# Reshaping a minibinder for a tail fiber assembly protein

The target was a tail fiber assembly protein from Burkholderiaceae, or possibly one domain of it: MKTMTVYQTDHDGCYLYPVVANELALQPDSFNIPYGAVETEPPAAASGMVAQWSNGAWATVLDNRSTALYVASTGAQYPIGGSVEVGGASVSYNGLGPIPSWLTTTAPAAPAGQ

The starting design was a minibinder of 94 residues: SKEEKIKKKVKKVKKFIEKYLKKNKVEFVFEIYGNKLMVELPKLMIQISFPPWDDLIYLIIQKSKDKKEVIEFNEEEFEKEYKKEIKKHLKKII

Predicted starting complex, target first:
Amino acid sequence: MKTMTVYQTDHDGCYLYPVVANELALQPDSFNIPYGAVETEPPAAASGMVAQWSNGAWATVLDNRSTALYVASTGAQYPIGGSVEVGGASVSYNGLGPIPSWLTTTAPAAPAGQ
Amino acid sequence: SKEEKIKKKVKKVKKFIEKYLKKNKVEFVFEIYGNKLMVELPKLMIQISFPPWDDLIYLIIQKSKDKKEVIEFNEEEFEKEYKKEIKKHLKKII
Repeated sequence: MKTMTVYQTDHDGCYLYPVVANELALQPDSFNIPYGAVETEPPAAASGMVAQWSNGAWATVLDNRSTALYVASTGAQYPIGGSVEVGGASVSYNGLGPIPSWLTTTAPAAPAGQ
Repeated sequence: SKEEKIKKKVKKVKKFIEKYLKKNKVEFVFEIYGNKLMVELPKLMIQISFPPWDDLIYLIIQKSKDKKEVIEFNEEEFEKEYKKEIKKHLKKII
């Protein structure tokens, strides 16, 4: 039985893990590729990066999905994917790519005095 | 656990499809990849995916490498509709 390695992605196209796909029993030379898996091997991603499949290609992007983030104007803790109003527009950040200017990694300073 | 719930759903759906295909004398092959049930038929592949990384359940109907239909469900919709939706596609090949 023939096999091939394919590369599982998540909802955002970020690489998760390799999967071995088996040749179909009823259609030789075709393989049971799981949904969301791609046939192209992802590039190696340096620390702080993740490989993302988009528009038929891999790219490495910054991975801030586990980074503690704060709304720059208020200091409130920012959950990935949340909505924030900036200049009258609703914006959000999925944790992939550069951190937008309306967010910061700097935790808010403690209030001066009590 | 979410993993145990997924295993139970996979077994339940597999039993349903297997019973239906055997009743209608349709050739099939099952494969299970943890959170995914895959059903090979002569001219169709059906995949049901229960990804642990999101809250949706996916039914994928693949007629060829380049021809797929993807149907998304939340858990409640899936429990109410999966039999009807799967039968709809299987009837086309019986």

The binder laid its strands across a site made largely of target loops. Binder E31, Y33, M38 and E40 met the target stretch from V20 to P34, while binder Y58, I60 and V70 gathered around target Y35. From a loop, binder W53 reached target Q8, D10 and L16.

All structures and outcomes here were computed, and none was confirmed by experiment. Each mutant was compared with its parent, the best design up to that point.

## Along the target's loop around L24 and N32

In this binder, F to H at position 28 with E to Y at position 31 boosted predicted binding. Loop position 28 had no lasting target contact in either form. On the first strand, E31 had hydrogen-bonded to target N22 and N32, whereas Y31 lay against target L24 and N32 and bonded to the backbone of A25. A ring tipped with a hydroxyl may suit that mixed surface, although neither change was tested alone. This mutant became the parent.

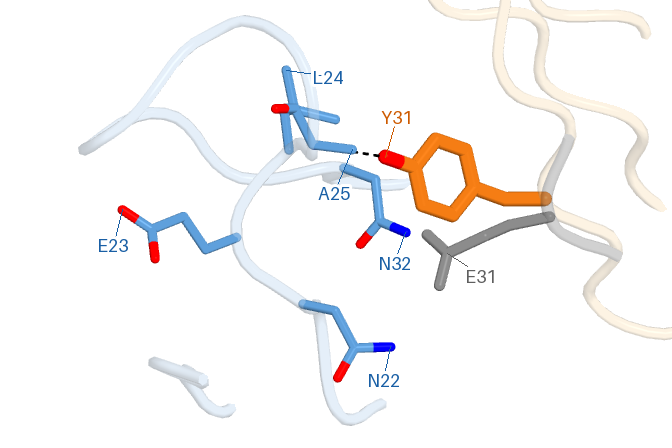
E to Y at position 31 near target N22, L24, A25 and N32, with the old side chain gray, the new one orange and target residues blue. Dashes in these pictures mark polar contacts in a single prediction; the text follows the consensus of the predictions, so the two can differ.

E to D at position 40 with D to Q at position 54 was expected to leave the complex about as stable as before. On the second strand, the shorter acid still touched target L24 and L26 and bonded to the backbone of A25 and L26. In a binder loop, Q54 settled against target H11 without evident benefit. The parent stayed.

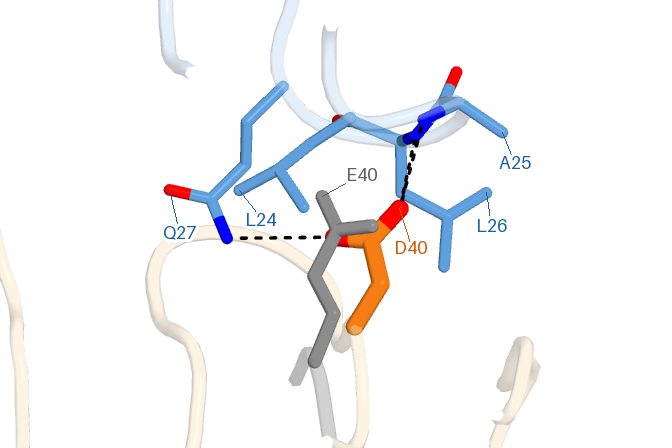
E to D at position 40, beside target L24, A25, L26 and Q27.

For this binder, Y to I at position 33 with E to Y at position 40 severely hindered modelled binding. Binder Y33 had hydrogen-bonded to target V20 and N32, and E40 to the target backbone from A25 to Q27. The mutant could not be placed reliably, so its contacts were unknown, and both changes were dropped.

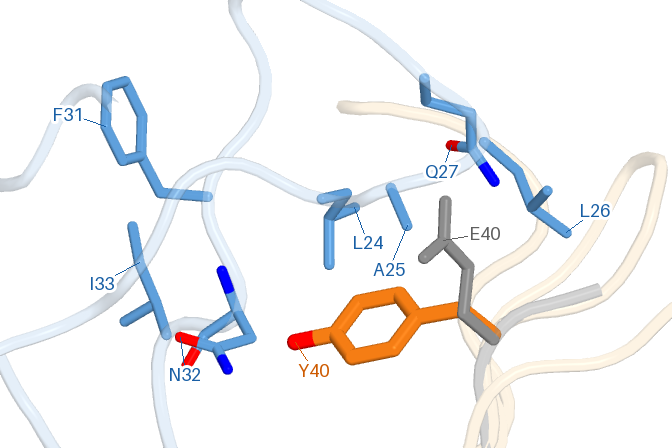
E to Y at position 40, laid onto the parent's pose near target L24 to Q27 and F31 to I33.

With E to N at position 40 alone, predicted binding fell steeply, and again no dependable arrangement emerged. Asparagine is about the size of the tolerated aspartate but lacks its charge. A polar residue here may therefore need a carboxylate, a good partner for backbone NH groups, to repay the cost of shedding water.

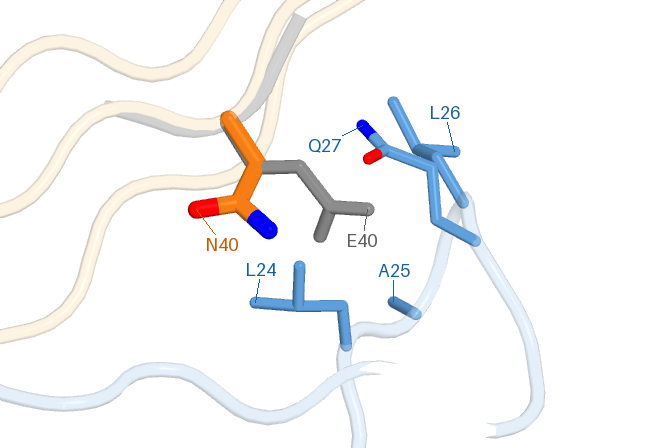
E to N at position 40, overlaid on the parent's pose beside target L24 to Q27.

The computed consequence of Y to Q at position 33 was a gain in complex formation. On the first strand, glutamine kept the hydrogen bond to the backbone of target V20 while giving up the tyrosine's contacts with target V19, N32 and P34. The ring was apparently dispensable, but the contacts did not explain why losing it helped. Q33 was carried forward.

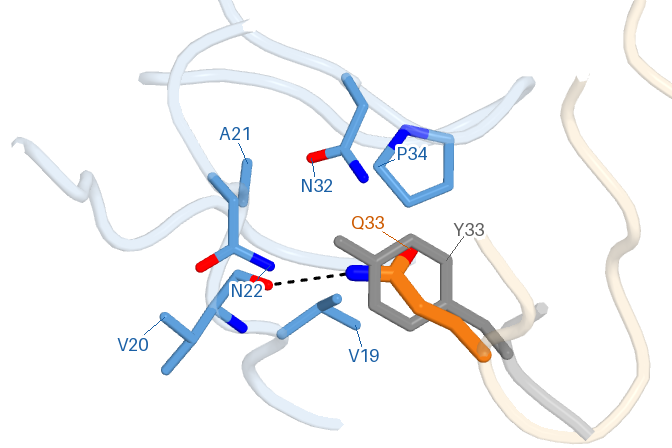
Y to Q at position 33, among target V19, V20, N32 and P34.

## Around target Q8 and Y35

With K to N at position 36 and W to E at position 53, the binder was predicted to hold the target more loosely. K36, on the second strand, had bonded to target Q8 and touched P34, and W53 had covered target Q8, D10, L16 and Y17. Both replacements only grazed the target. Losing the broad ring, or putting an acid near target D10, may have contributed. Neither change was kept.

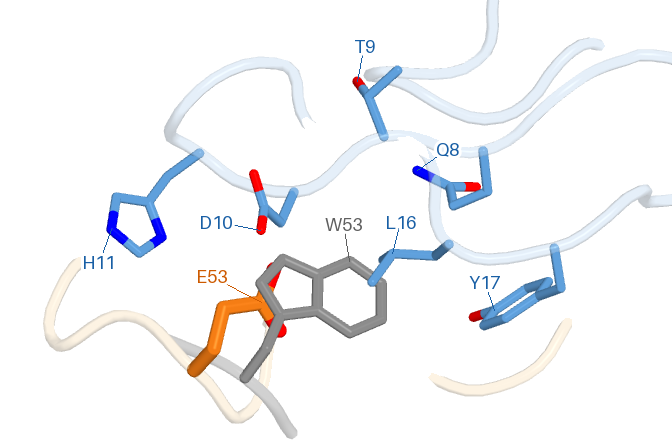
W to E at position 53, facing target Q8, D10, H11, L16 and Y17.

In this binder, Y to F at position 58 with I to L at position 60 greatly reduced predicted binding. Both sat on the fourth strand, where F58 still leaned on target Y35 but L60 hardly reached it. The missing hydroxyl, the shifted side-chain branch or both could have been responsible, and the parent remained.

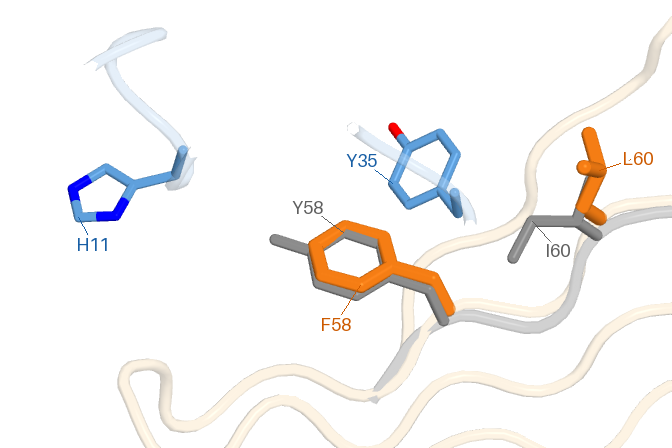
Y to F at position 58 and I to L at position 60, with target H11 and Y35.

E to P at position 27 with V to E at position 70 was expected to weaken the complex greatly. In a binder loop, proline lost the contact E27 had made with target L26. On the fifth strand, E70 still touched target Y35 and added a hydrogen bond to it, while the salt bridge from binder K65 to target E39 disappeared. The new bond evidently did not offset the costs, and the pair was discarded.

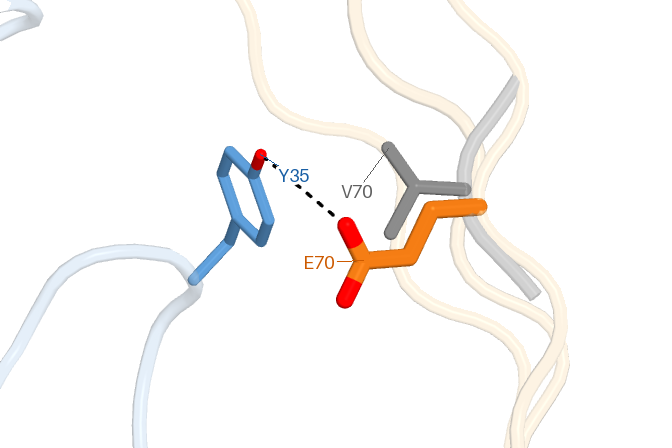
V to E at position 70, next to target Y35.

For this binder, E to K at position 40 with W to N at position 53 strongly hindered predicted binding. One change reversed the charge facing the target backbone at A25 to Q27, and the other removed the ring lying on target L16 and Y17. With no trustworthy model of the complex, the new contacts were unknown.

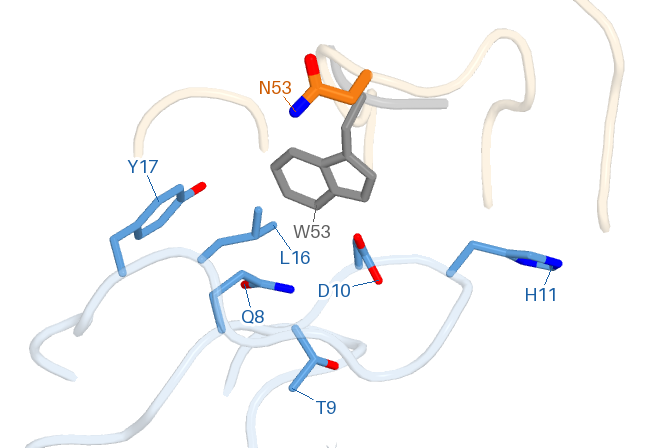
W to N at position 53, laid onto the parent's pose near target Q8, D10, L16 and Y17.

With V to A at position 70 alone, computed binding went down. Alanine still touched target Y35, so the loss probably came from covering the ring less fully than valine had. V70 was retained.

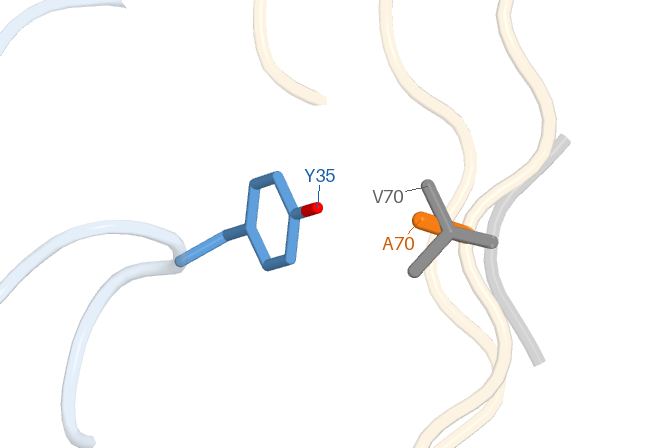
V to A at position 70, beside target Y35.

P to M at position 42 with I to L at position 60 brought a predicted loss in complex formation. In a binder loop, M42 rested on target L26, which proline had only brushed, but binder M38 lost target P34. L60 again drew away from target Y35. That repetition cast suspicion on leucine, although it was never tried alone.

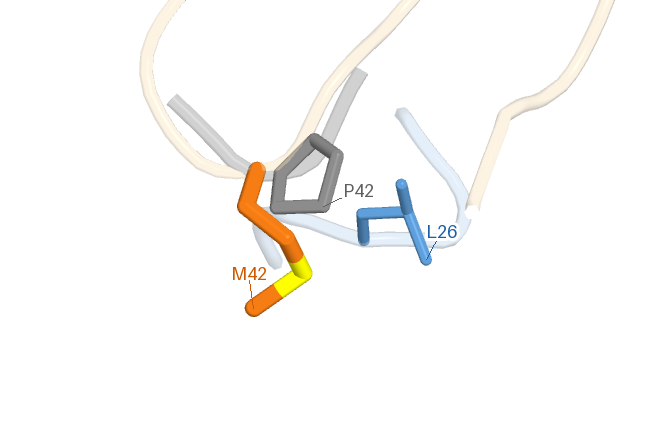
P to M at position 42, beside target L26.

With I to V at position 60, the binder was modelled to hold the target much as the parent did. Valine preserved the contact with target Y35. Like isoleucine and unlike leucine, it branches right next to the backbone, suggesting that shape mattered more than size here. The parent kept I60.

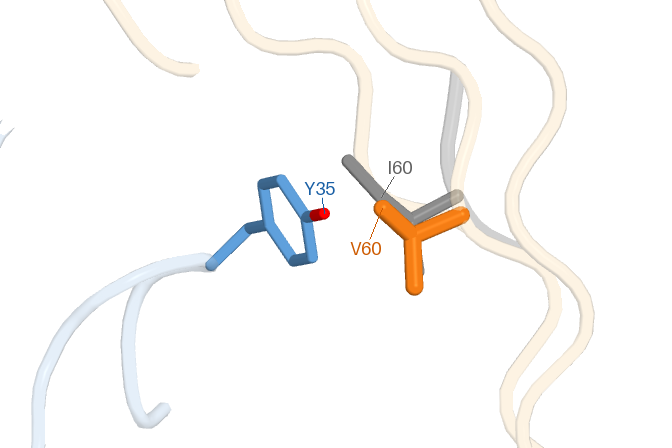
I to V at position 60, next to target Y35.

## The binder's first two strands and beyond

In this binder, Y to E at position 31 with L to T at position 41 did not appreciably alter predicted binding. The restored glutamate traded contacts with target L24 and A25 for its original bonds to target N22 and N32. Position 41, on the second strand, only skimmed target L26 and Q27 either way. Y31 stayed, but the result cautioned against crediting it alone for the earlier gain.

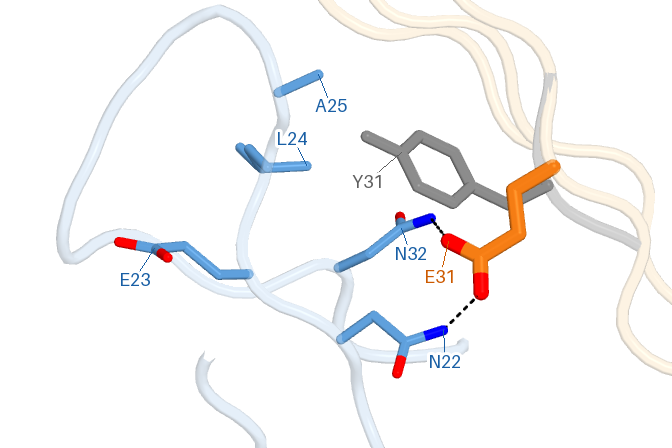
Y to E at position 31, near target N22, L24, A25 and N32.

V to F at position 29 was expected to leave the strength of the complex essentially unchanged. Both side chains met target A25 and L26 from the first strand, so there seemed to be room for a ring but no reward for one. The change was not adopted.

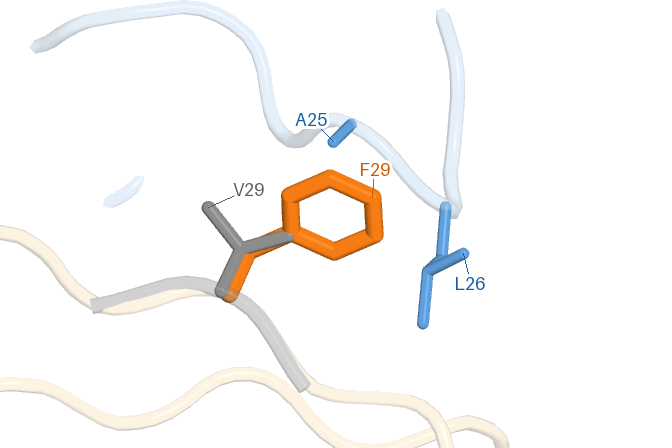
V to F at position 29, alongside target A25 and L26.

For this binder, M to E at position 38 with L to I at position 41 severely hindered modelled binding. No reliable placement was found. In the parent, M38 had lain against target N32 and P34, while L41 scarcely met the target. A charge forced against the nonpolar proline ring was thus a plausible, though unisolated, cause.

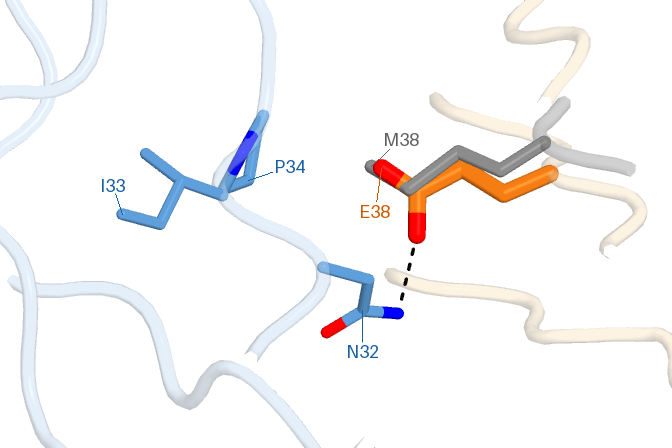
M to E at position 38, with target N32, I33 and P34.

The computed consequence of K to F at position 36 with M to W at position 38 was a gain in complex formation. F36 gave up the lysine's bond to target Q8 but stayed on P34. Its strand neighbor W38 spanned target N32, I33 and P34, adding I33 to what methionine had touched in the parent. Aromatic rings often stack well on proline, which may explain the pair's advantage. Both entered the parent.

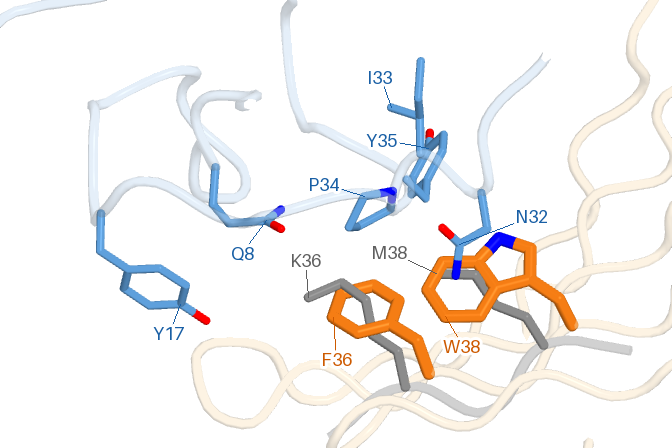
K to F at position 36 and M to W at position 38, near target Q8, N32, I33 and P34.

With L to T at position 41 and P to K at position 42, the binder was predicted to grip the target about as tightly as the parent. The backbone of L41 had by now formed a hydrogen bond to target Q27. In the mutant, T41 and K42 merely brushed target L26 and Q27, at no clear cost. The parent stood.

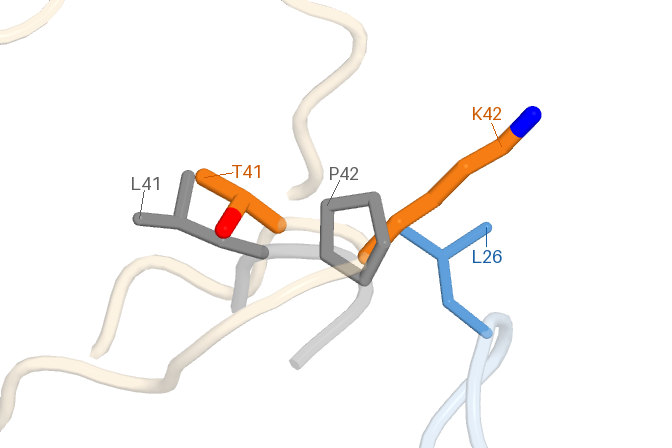
L to T at position 41 and P to K at position 42, near target L26.

In this binder, E to V at position 40 with L to T at position 41 boosted predicted binding. V40 surrendered the glutamate's bonds to the target backbone and nestled against target L24 and Q27. Binder T41 kept its backbone bond to target Q27, and the backbone of binder L44 gained one. A compact nonpolar residue may fit here without needing the polar partners that asparagine would. T41 had appeared in neutral pairs, hinting at valine as the cause without proving it. Both changes were carried forward.

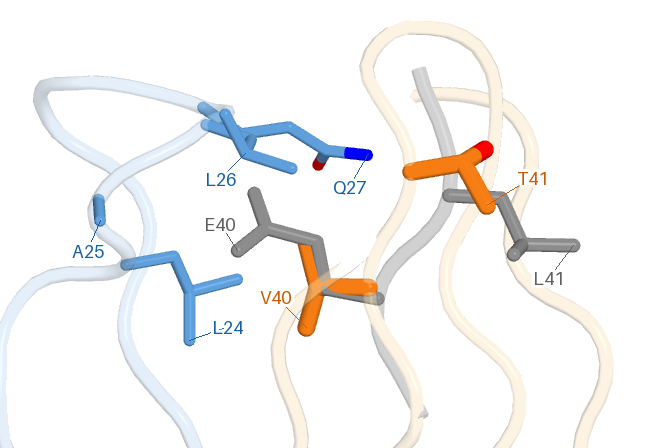
E to V at position 40 and L to T at position 41, beside target L24 to Q27.

L to N at position 56 with Y to W at position 82 was expected to leave the complex about as strong as before. These positions, in a binder loop and the second helix, made no consistent target contact before or after. Neither change was kept.

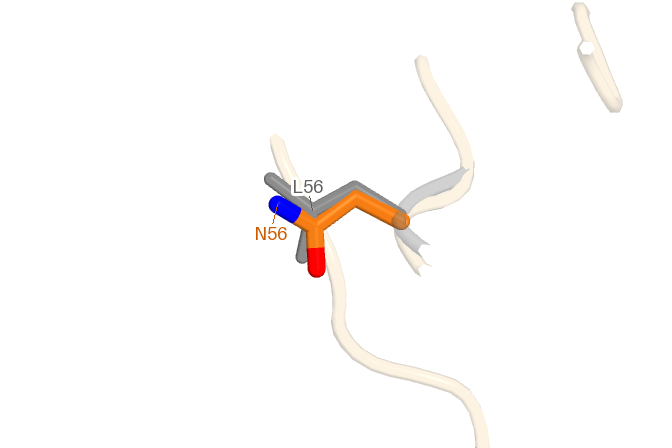
L to N at position 56, with no target residue close enough to be drawn.

## The interface as a whole

The best design carried H28, Y31, Q33, F36, W38, V40 and T41. Its interface was modelled with confidence, and its predicted binding was far better than that of the starting design.

Its sequence was: SKEEKIKKKVKKVKKFIEKYLKKNKVEHVFYIQGNFLWVVTPKLMIQISFPPWDDLIYLIIQKSKDKKEVIEFNEEEFEKEYKKEIKKHLKKII

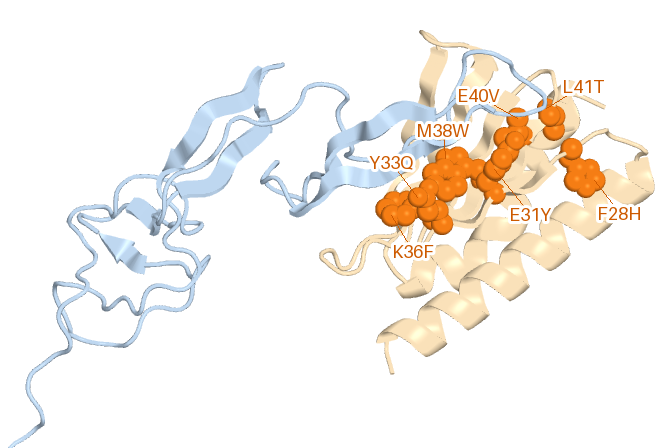
The whole final complex, with the target pale blue, the binder pale orange and side chains that differ from the start as orange spheres.

The predictions favored generous nonpolar cover over target P34 and Y35. At P34, that meant aromatic residues at binder positions 36 and 38 together. Around Y35, it meant keeping binder Y58, isoleucine or valine at 60, and valine at 70. Binder Q47, never varied, bonded to the target backbone nearby. Binder W53 covered the target patch from Q8 to Y17, and both pairs that removed it fared worse.

Along the target stretch from V20 to Q27, the predictions favored glutamine at binder position 33 and appeared flexible at 29 and 31. Position 40 was more selective: either acid served, and valine did better than glutamate when paired with T41 in a parent that already held F36 and W38.

Asparagine at 40 and alanine at 70 were each disfavored on their own. On the weaker evidence of paired changes, the predictions also argued against tyrosine or lysine at 40, leucine at 60, and an acid at 38, 53 or 70.